# Fitting a helical minibinder to an Ead/Ea22-like protein

The starting design is an 84-residue minibinder that rests its second and third helices against an Ead/Ea22-like protein. All structures and binding outcomes here are computed, and none is measured.

The target sequence: MTNITELAQRARINAECGEHLSPAETMELVEALESEKRICATWRKTAKSTGEKLEKTQAKADIYDMLRDDYGLREKGVGLADFVDWQAKRIAELESRTVIVKLPPKIERNDADGWFMYNCARVGGGAAEWYNKALDDVGAELTAAGIKVEAE

The starting binder: SNSIDELYAAARATDGLSPENRRLYRSLARVVLGYFRRFARMRLAQAGGDEFDDAMREIQQGAGMRAGLLRDLRRQLLESDRNN

The predicted pose of the binder on its target:
Amino acid sequence: MTNITELAQRARINAECGEHLSPAETMELVEALESEKRICATWRKTAKSTGEKLEKTQAKADIYDMLRDDYGLREKGVGLADFVDWQAKRIAELESRTVIVKLPPKIERNDADGWFMYNCARVGGGAAEWYNKALDDVGAELTAAGIKVEAE
Amino acid sequence: SNSIDELYAAARATDGLSPENRRLYRSLARVVLGYFRRFARMRLAQAGGDEFDDAMREIQQGAGMRAGLLRDLRRQLLESDRNN
């Protein structure tokens, strides 16, 4: 790796003293700059490709998790906890982001007829209970991500 | 109409989200689908043979409710991306 920092420092000192780089030093700096530009372009391309691959891999993992969970209730929090930890690190990077998300109200039983209601339709108590638990955990995930949660 | 298909389609619908909100939405979708699957498995386990059609109706309704929740969350995150 060419020591471009030393070349840049020499160029700066020479300019401050009213001196010029030799033609050889000038070519060396140009070649180092072009090399650094190629390296940066390669890293940008690699980072983009890696990011796209990560997104596809996460989407596939989510689908596999959906299919695997269809047969059991045994995977308590292991993958979720890891994902929440990763999300917490992303929040620390966002600094002063201001995002508000509104969640629908929990499904409550209608006192008059004893049915749980969603959009003027009856729902079963089990459907309502697990929906309300999902709202709680969605709200917790949003809060952990630094997003303010409001009732809609 | 198959509300379960709608739910899984909503869970996969990440196009247009920023990288940060795409990851967040996938996490939210996983929570919603996790609770749906637990509900569906338990409801089917409780159903006798002659209750299967009723159980499936409840599961389809629960899927539709959750598809609506995910689509609303996605819409709000898309709006957040435009405003920030």
């Amino acid at each position: 790796m060419t020591n471009i920092t030393e070349l840049a420092q020499r160029a700066r000192i020479n300019a401050e003293c009213g001196e010029h780089l030799s033609p050889a030093e000038t070519m060396e700096l140009v070649e180092a700059l072009e090399s650094e530009k190629r390296i940066c372009a390669t890293w940008r391309k690699t980072a983009k490709s890696t990011g796209e691959k990560l997104e596809k891999t996460q989407a596939k993992a989510d689908i596999y998790d959906m299919l695997r969970d269809d047969y059991g209730l045994r995977e308590k929090g292991v993958g979720l906890a890891d994902f929440v930890d990763w999300q917490a690190k992303r929040i620390a990077e966002l600094e002063s982001r201001t995002v508000i998300v509104k969640l629908p109200p929990k499904i409550e039983r209608n006192d008059a007829d004893g049915w749980f209601m969603y959009n003027c339709a009856r729902v079963g108590g089990g459907a309502a209970e697990w929906y309300n638990k999902a709202l709680d955990d969605v709200g917790a995930e949003l809060t952990a991500a630094g997003i303010k949660v409001e009732a809609e | 109409s198959n509300s379960i298909d709608e739910l899984y389609a909503a869970a996969r619908a990440t196009d247009g989200l920023s990288p940060e909100n795409r990851r967040l939405y996938r996490s939210l979708a996983r929570v919603v689908l996790g609770y749906f699957r637990r509900f569906a498995r338990m409801r089917l386990a409780q159903a006798g043979g002659d209750e299967f059609d009723d159980a499936m109706r409840e599961i389809q309704q629960g899927a539709g409710m959750r598809a609506g929740l995910l689509r609303d969350l996605r819409r709000q995150l898309l709006e957040s991306d435009r405003n920030n």

The binder's second helix runs along a target helix, with L24 and L28 against target L142, and Y35, R38, F39 and M42 around target W130. From the third helix, M65, R66 and L69 meet target Y131. Binder E20, R30 and R37 form salt bridges with target R90, D65 and D70, respectively.

Each round mutates the best design so far and is judged against it. Only improvements carry forward.

## The second and third helices

How would R37E change the binder's engagement with the target? It strengthens predicted engagement and is kept. Reversing this second-helix charge removes the salt bridge to target D70, and the glutamate finds no steady partner. The binder shifts, so the bridge may have held a less favorable pose, though the contacts alone don't explain the gain.

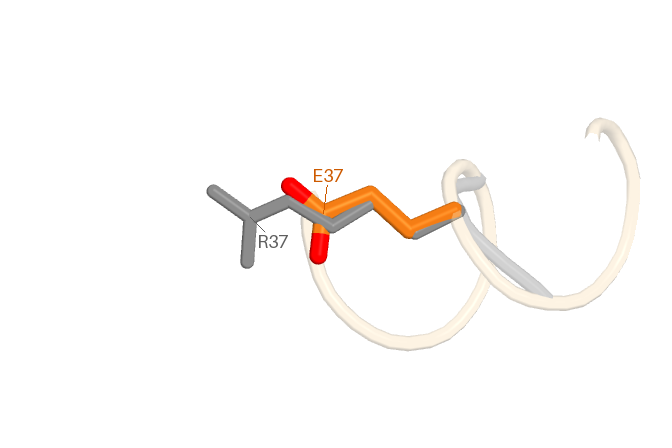
R37E, with the old binder laid onto the new pose, the old side chain gray and the new one orange; target residues, blue in other close-ups, are too distant to draw. In every panel, a dashed line is a polar contact in that particular model; the description keeps to bonds found in a majority of the models.

Does V31H/F39M/Q61W make the binder bind better? No, predicted binding is far worse. Beforehand, binder V31 lies against target D137 and E141, F39 against target W130, and Q61 hydrogen-bonds to the backbone of target R122. The variant cannot be placed reliably. Bulkier side chains at 31 and 61 may crowd the interface, but no single mutation can be blamed.

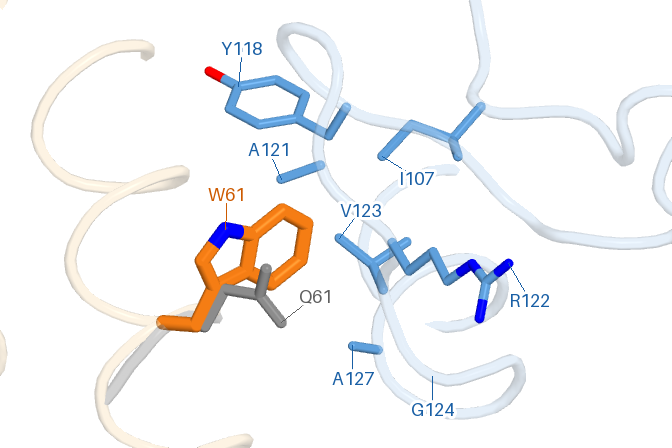
Q61W laid onto the earlier pose, near target Y118, R122, V123 and G124.

Should we expect Y35L/F39M/L69G to boost binding? No, expect a steep decline. The binder gives up the aromatic rings beside target W130, along with the leucine that touches target P104, Y131 and L135. No dependable pose emerges. Lost packing is a plausible cause, as is glycine's tendency to loosen a helix.

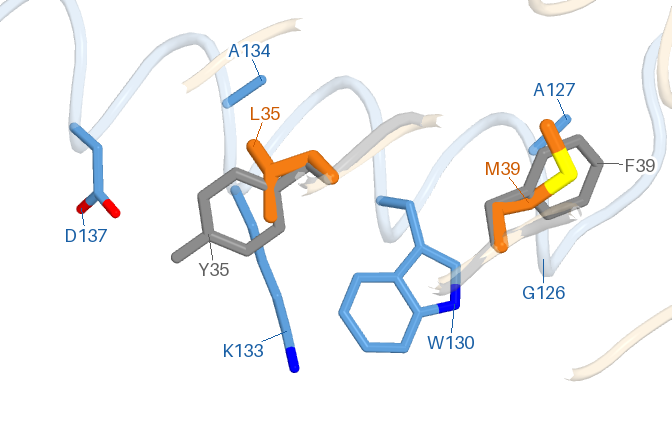
Y35L and F39M laid onto the earlier pose, beside target A127, W130, A134 and D137.

Is it true that M65Q weakens binding? Yes, it is predicted to be far weaker. Binder M65 sits against the rings of target Y118 and Y131, and with glutamine there the complex has no convincing arrangement. The two side chains are similar in length, which suggests that this greasy patch tolerates a polar amide poorly.

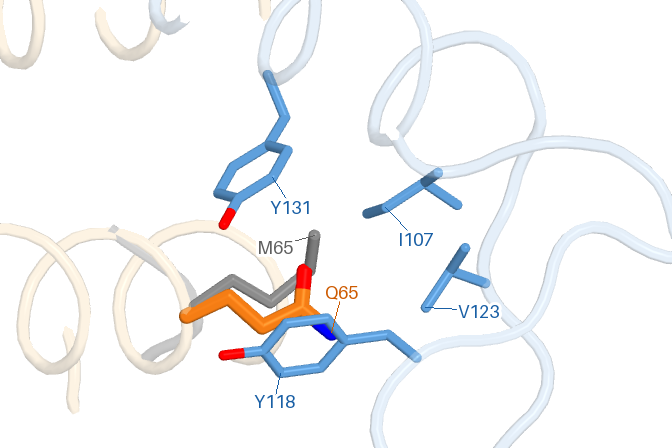
M65Q laid onto the earlier pose, among target I107, Y118, V123 and Y131.

What does Y35N/G48S/M65I do to engagement? It strengthens it in the model, and all three mutations are kept. Binder I65 retains methionine's contacts with target Y118 and Y131 and adds I107 and V123, consistent with a hydrophobic preference.

Binder N35 still touches target W130 and A134, but trades tyrosine's hydrogen bond to target D137 for one to the W130 backbone. Loop position 48 has no steady contact either way. As the pose shifts, binder L24 reaches target I147, and binder E58 bonds to the backbone of target G126. The credit belongs to the combination.

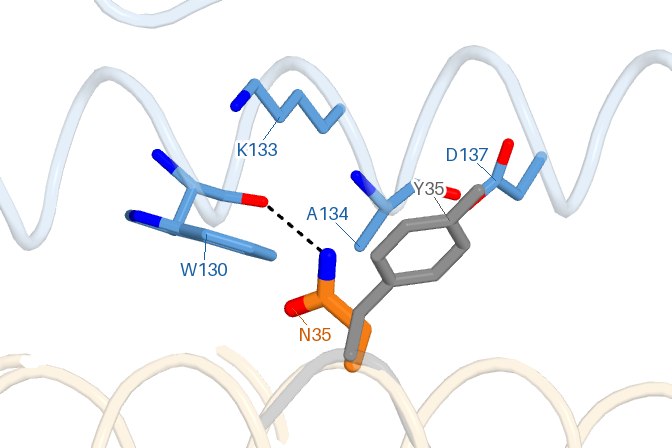
Y35N beside target W130, K133, A134 and D137, with the old binder laid onto the new pose.

## The rim of the interface

Does L77H improve binding? No, the prediction is worse. On the third helix, L77 only grazes target V101, and histidine makes no lasting contact. The cost may come from the accompanying shift, which separates binder L24 from target L142 and binder I65 from target I107.

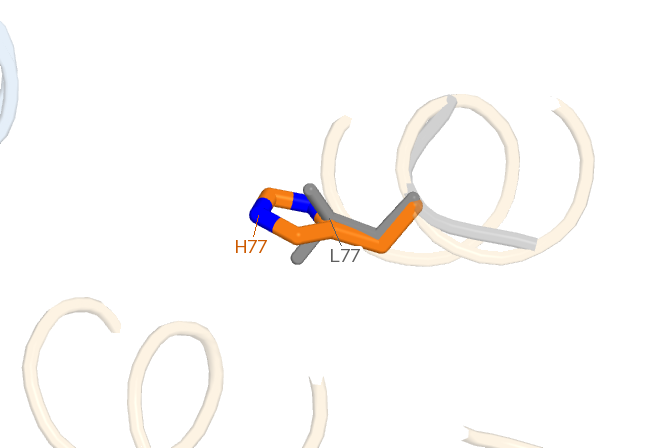
L77H, with the old binder laid onto the new pose and no target residue close enough to draw.

Is a boost likely from R22A? No, expect about the same binding. The pose moves, but neither arginine nor alanine at this second-helix position holds on to the target, so there appears to be little to lose.

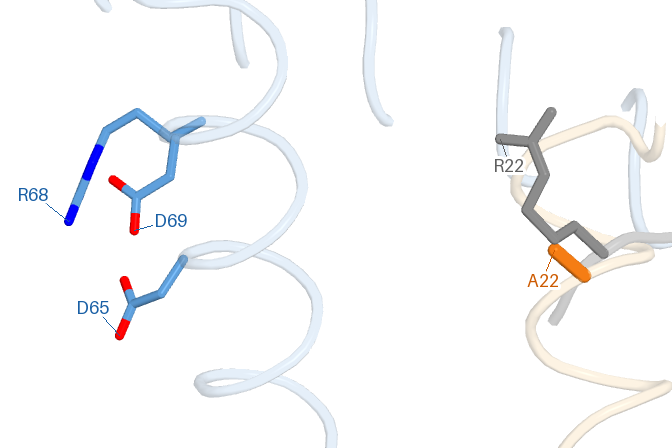
R22A, with target D65, R68 and D69.

True or false: does R26L make a weaker binder? False; predicted binding barely shifts. This second-helix position loses its contact with target Q58, and binder E20 loses its salt bridge to target R90. New packing of binder V31 against target V138, and binder F36 against target W130, may compensate.

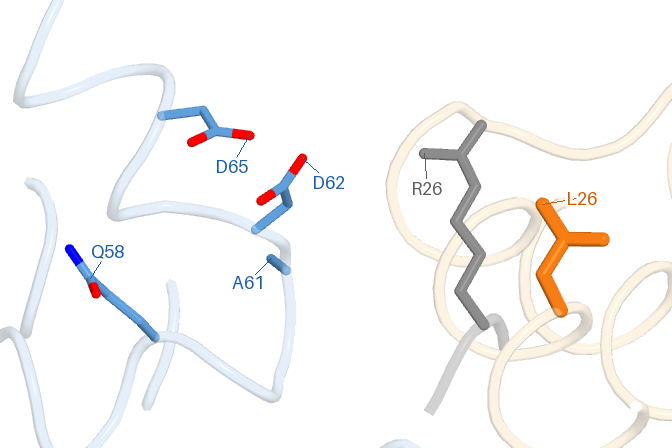
R26L, with target Q58, A61, D62 and D65.

## Beside target W130

How would Y8L/R23E/N35S affect engagement? It weakens modelled engagement greatly. Binder S35 keeps the hydrogen bond to the backbone of target W130 but no longer packs against that residue. First-helix position 8 moves from target T50 to target M66. Binder E23 removes a positive charge near target R90 yet only brushes it, while binder E20 loses its bridge there. Any of these changes could contribute.

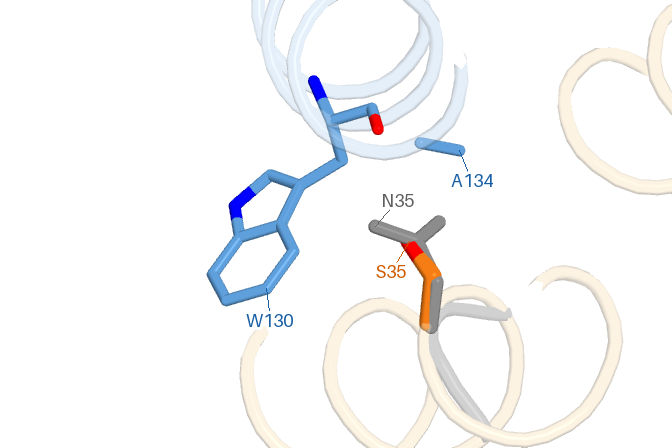
N35S beside target W130 and A134, with the old binder laid onto the new pose.

Should we expect a boost from N35H? No, a large decline is predicted. Histidine touches target K133, A134 and D137 and hydrogen-bonds to D137, but gives up asparagine's hold on target W130. Tyrosine and asparagine both pack against that tryptophan, while serine and histidine do not, suggesting that this packing matters at binder position 35.

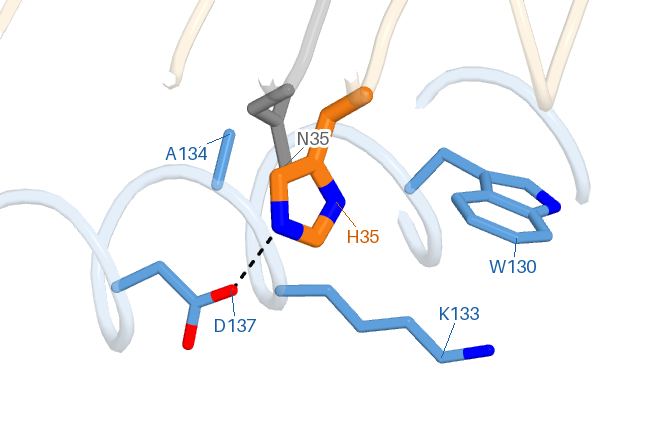
N35H, with target W130, K133, A134 and D137.

## The first and second helices

Is it true that R12I weakens the binder's hold? No, computed binding hardly changes. Neither side chain at this first-helix position makes steady contact with the target. Binder I65 slips away from target I107 and V123 at no evident cost.

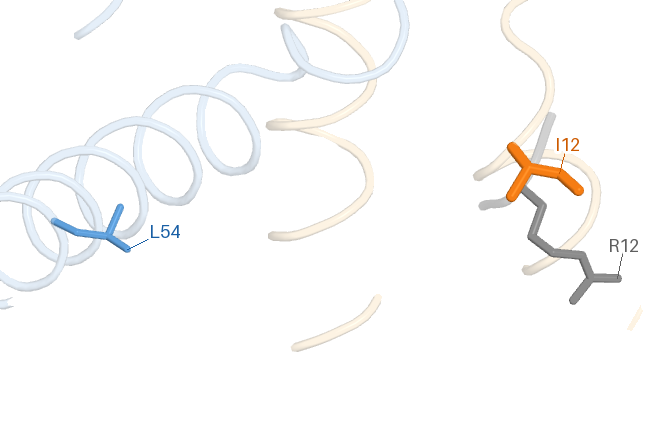
R12I, with target L54.

How does R30L change engagement? It is predicted to weaken it. In the best design so far, binder R30 only skims target Q58, whereas leucine settles against target Y71. The first helix gains contacts with target M66 and D70, while binder E20 loses its salt bridge and I65 loses some packing. Similar losses are tolerated separately in other rounds, so their combination, or the shift itself, may be responsible.

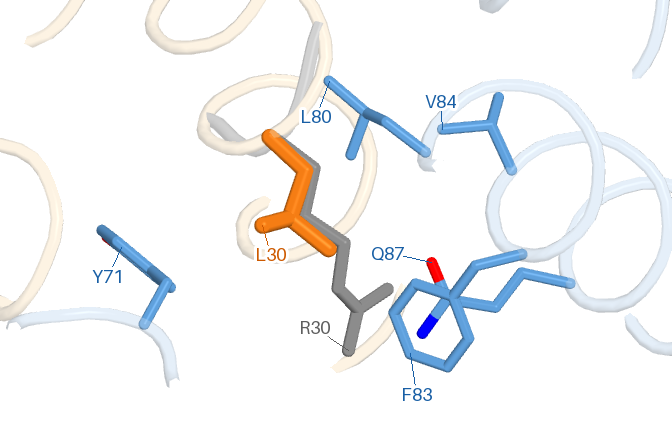
R30L near target Y71, L80, F83, V84 and Q87, with the old binder laid onto the new pose.

Does I4M help the binder bind? No, predicted binding stays about the same. Binder I4 touches target W43, and methionine lets go of it, suggesting that this first-helix contact contributes little.

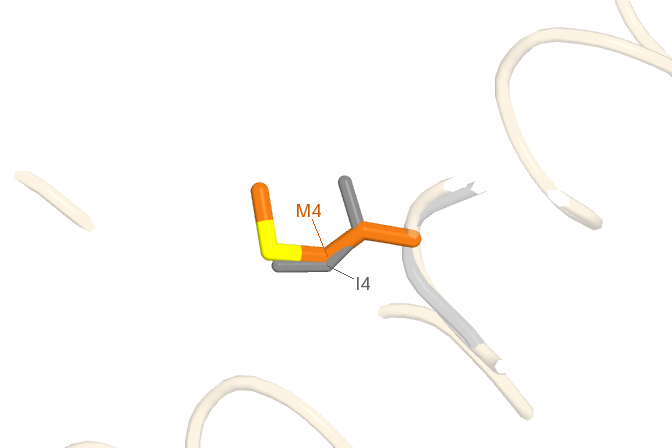
I4M, with the old binder laid onto the new pose and no target residue within drawing range.

Can we expect Y8F/R23E/V31I to boost binding? No, expect a sharp drop. Binder position 8 moves from target T50 to D70, binder E23 leans on target W86, and binder I31 keeps valine's contacts with target D137 and E141. The bridge from binder E20 to target R90 disappears. Both rounds containing R23E lose this bridge and fare badly, which casts suspicion on the glutamate, but neither isolates it.

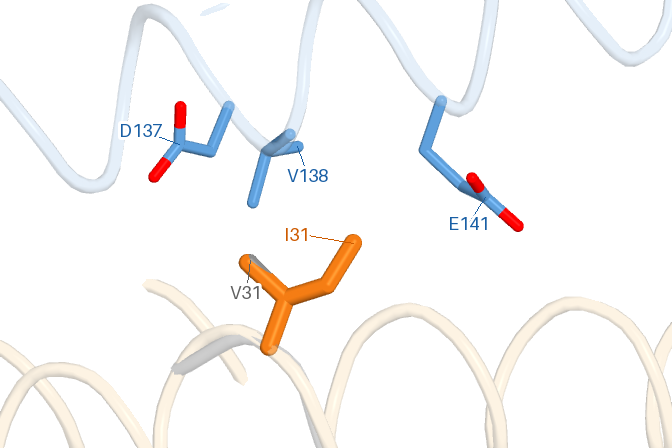
V31I beside target D137, V138 and E141, with the old binder laid onto the new pose.

## The aromatic patch and the polar edges

True or false: does R66M weaken binding? False; predicted binding grows stronger, and the mutation is kept. On the third helix, arginine touches target Y131, while methionine lies against both W130 and Y131. A flexible, uncharged side chain probably suits these rings better. In the adjusted pose, binder V31 gains target V138, and binder N35 moves its hydrogen bond to target D137 while still packing against W130.

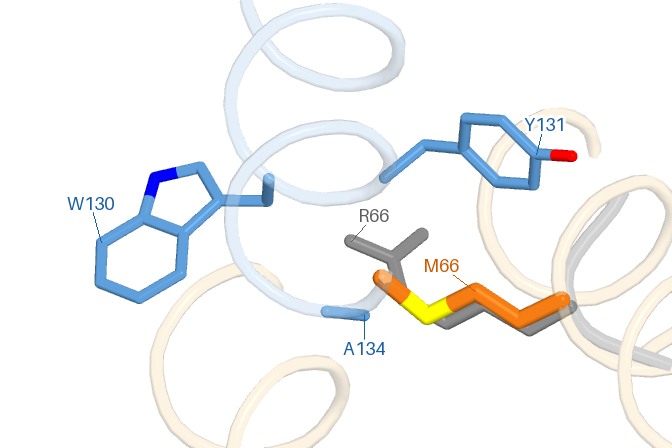
R66M beside target W130, Y131 and A134, with the old binder laid onto the new pose.

What would E37V/R41E/Q61E do to engagement? It leaves modelled engagement essentially unchanged. Previously unengaged second-helix positions find partners: V37 touches target L67, and E41 hydrogen-bonds to target Y64. Binder E61 keeps glutamine's bond to the backbone of target G124 but loses target R122 and V123. Gains and losses may cancel.

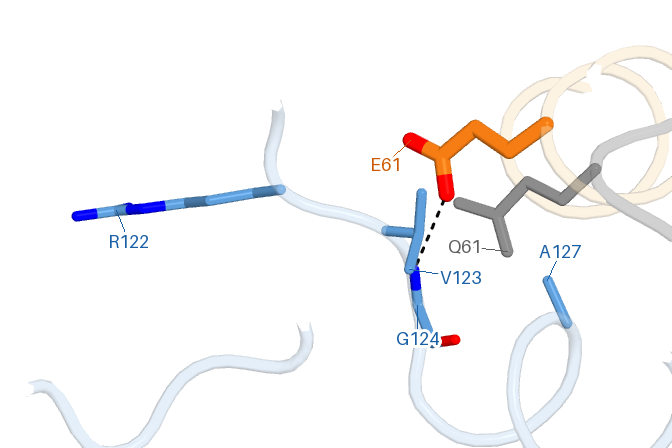
Q61E, with target R122, V123, G124 and A127.

Does R23A make the binder bind better? No, the prediction is about the same. By now, binder R23 has no steady target contact, and alanine only brushes target Y71. The arginine seems dispensable here.

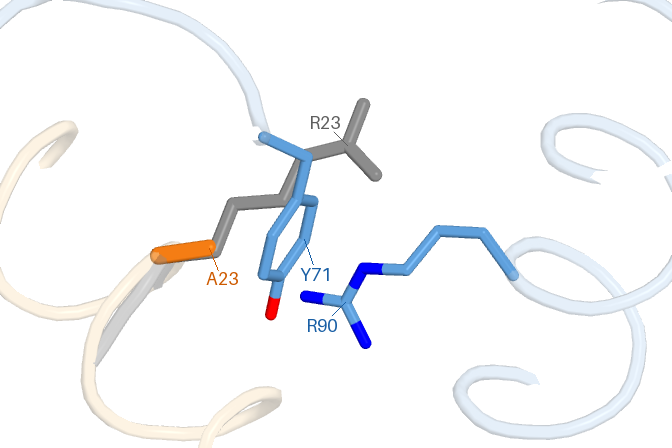
R23A near target Y71 and R90, with the old binder laid onto the new pose.

## The interface as a whole

The best design overall carries Y35N/R37E/G48S/M65I/R66M. It is predicted to bind far better than the start, with a confidently modelled interface.

Its sequence: SNSIDELYAAARATDGLSPENRRLYRSLARVVLGNFERFARMRLAQASGDEFDDAMREIQQGAGIMAGLLRDLRRQLLESDRNN

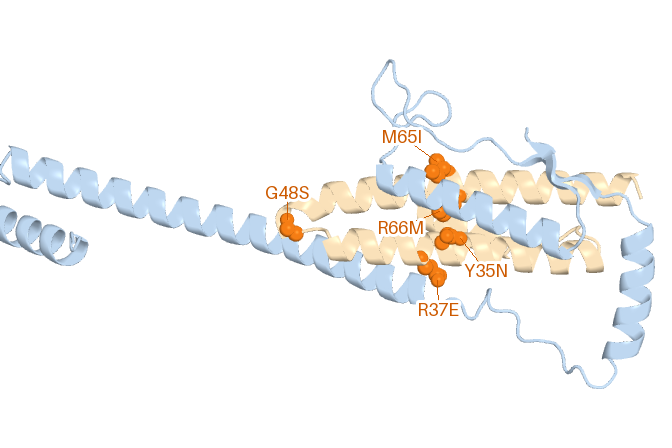
The final complex, with the target pale blue, the binder pale orange and side chains that differ from the start as orange spheres.

The predictions favor a hydrophobic face around target W130 and Y131, built from binder F39, M42, I65, M66 and L69. Single mutations support nonpolar side chains at 65 and 66, and asparagine over histidine at 35, where it stays against target W130. Farther along, binder L24, L28, V31 and L73 cover the patch around target V138 and L142.

Polar contacts frame this core, though none is tested by a single mutation. Binder E20 pairs with target R90, binder S27 bonds to target E141, and binder E58, Q61 and Q76 bond to the target's backbone. At binder position 37, glutamate is favored over arginine despite the lost salt bridge.

The predictions argue against M65Q, N35H, L77H and R30L, and more tentatively against R23E, F39M and L69G, which appear only in combinations. They favor preserving the central packing, since new contacts at the rim bring no clear gain.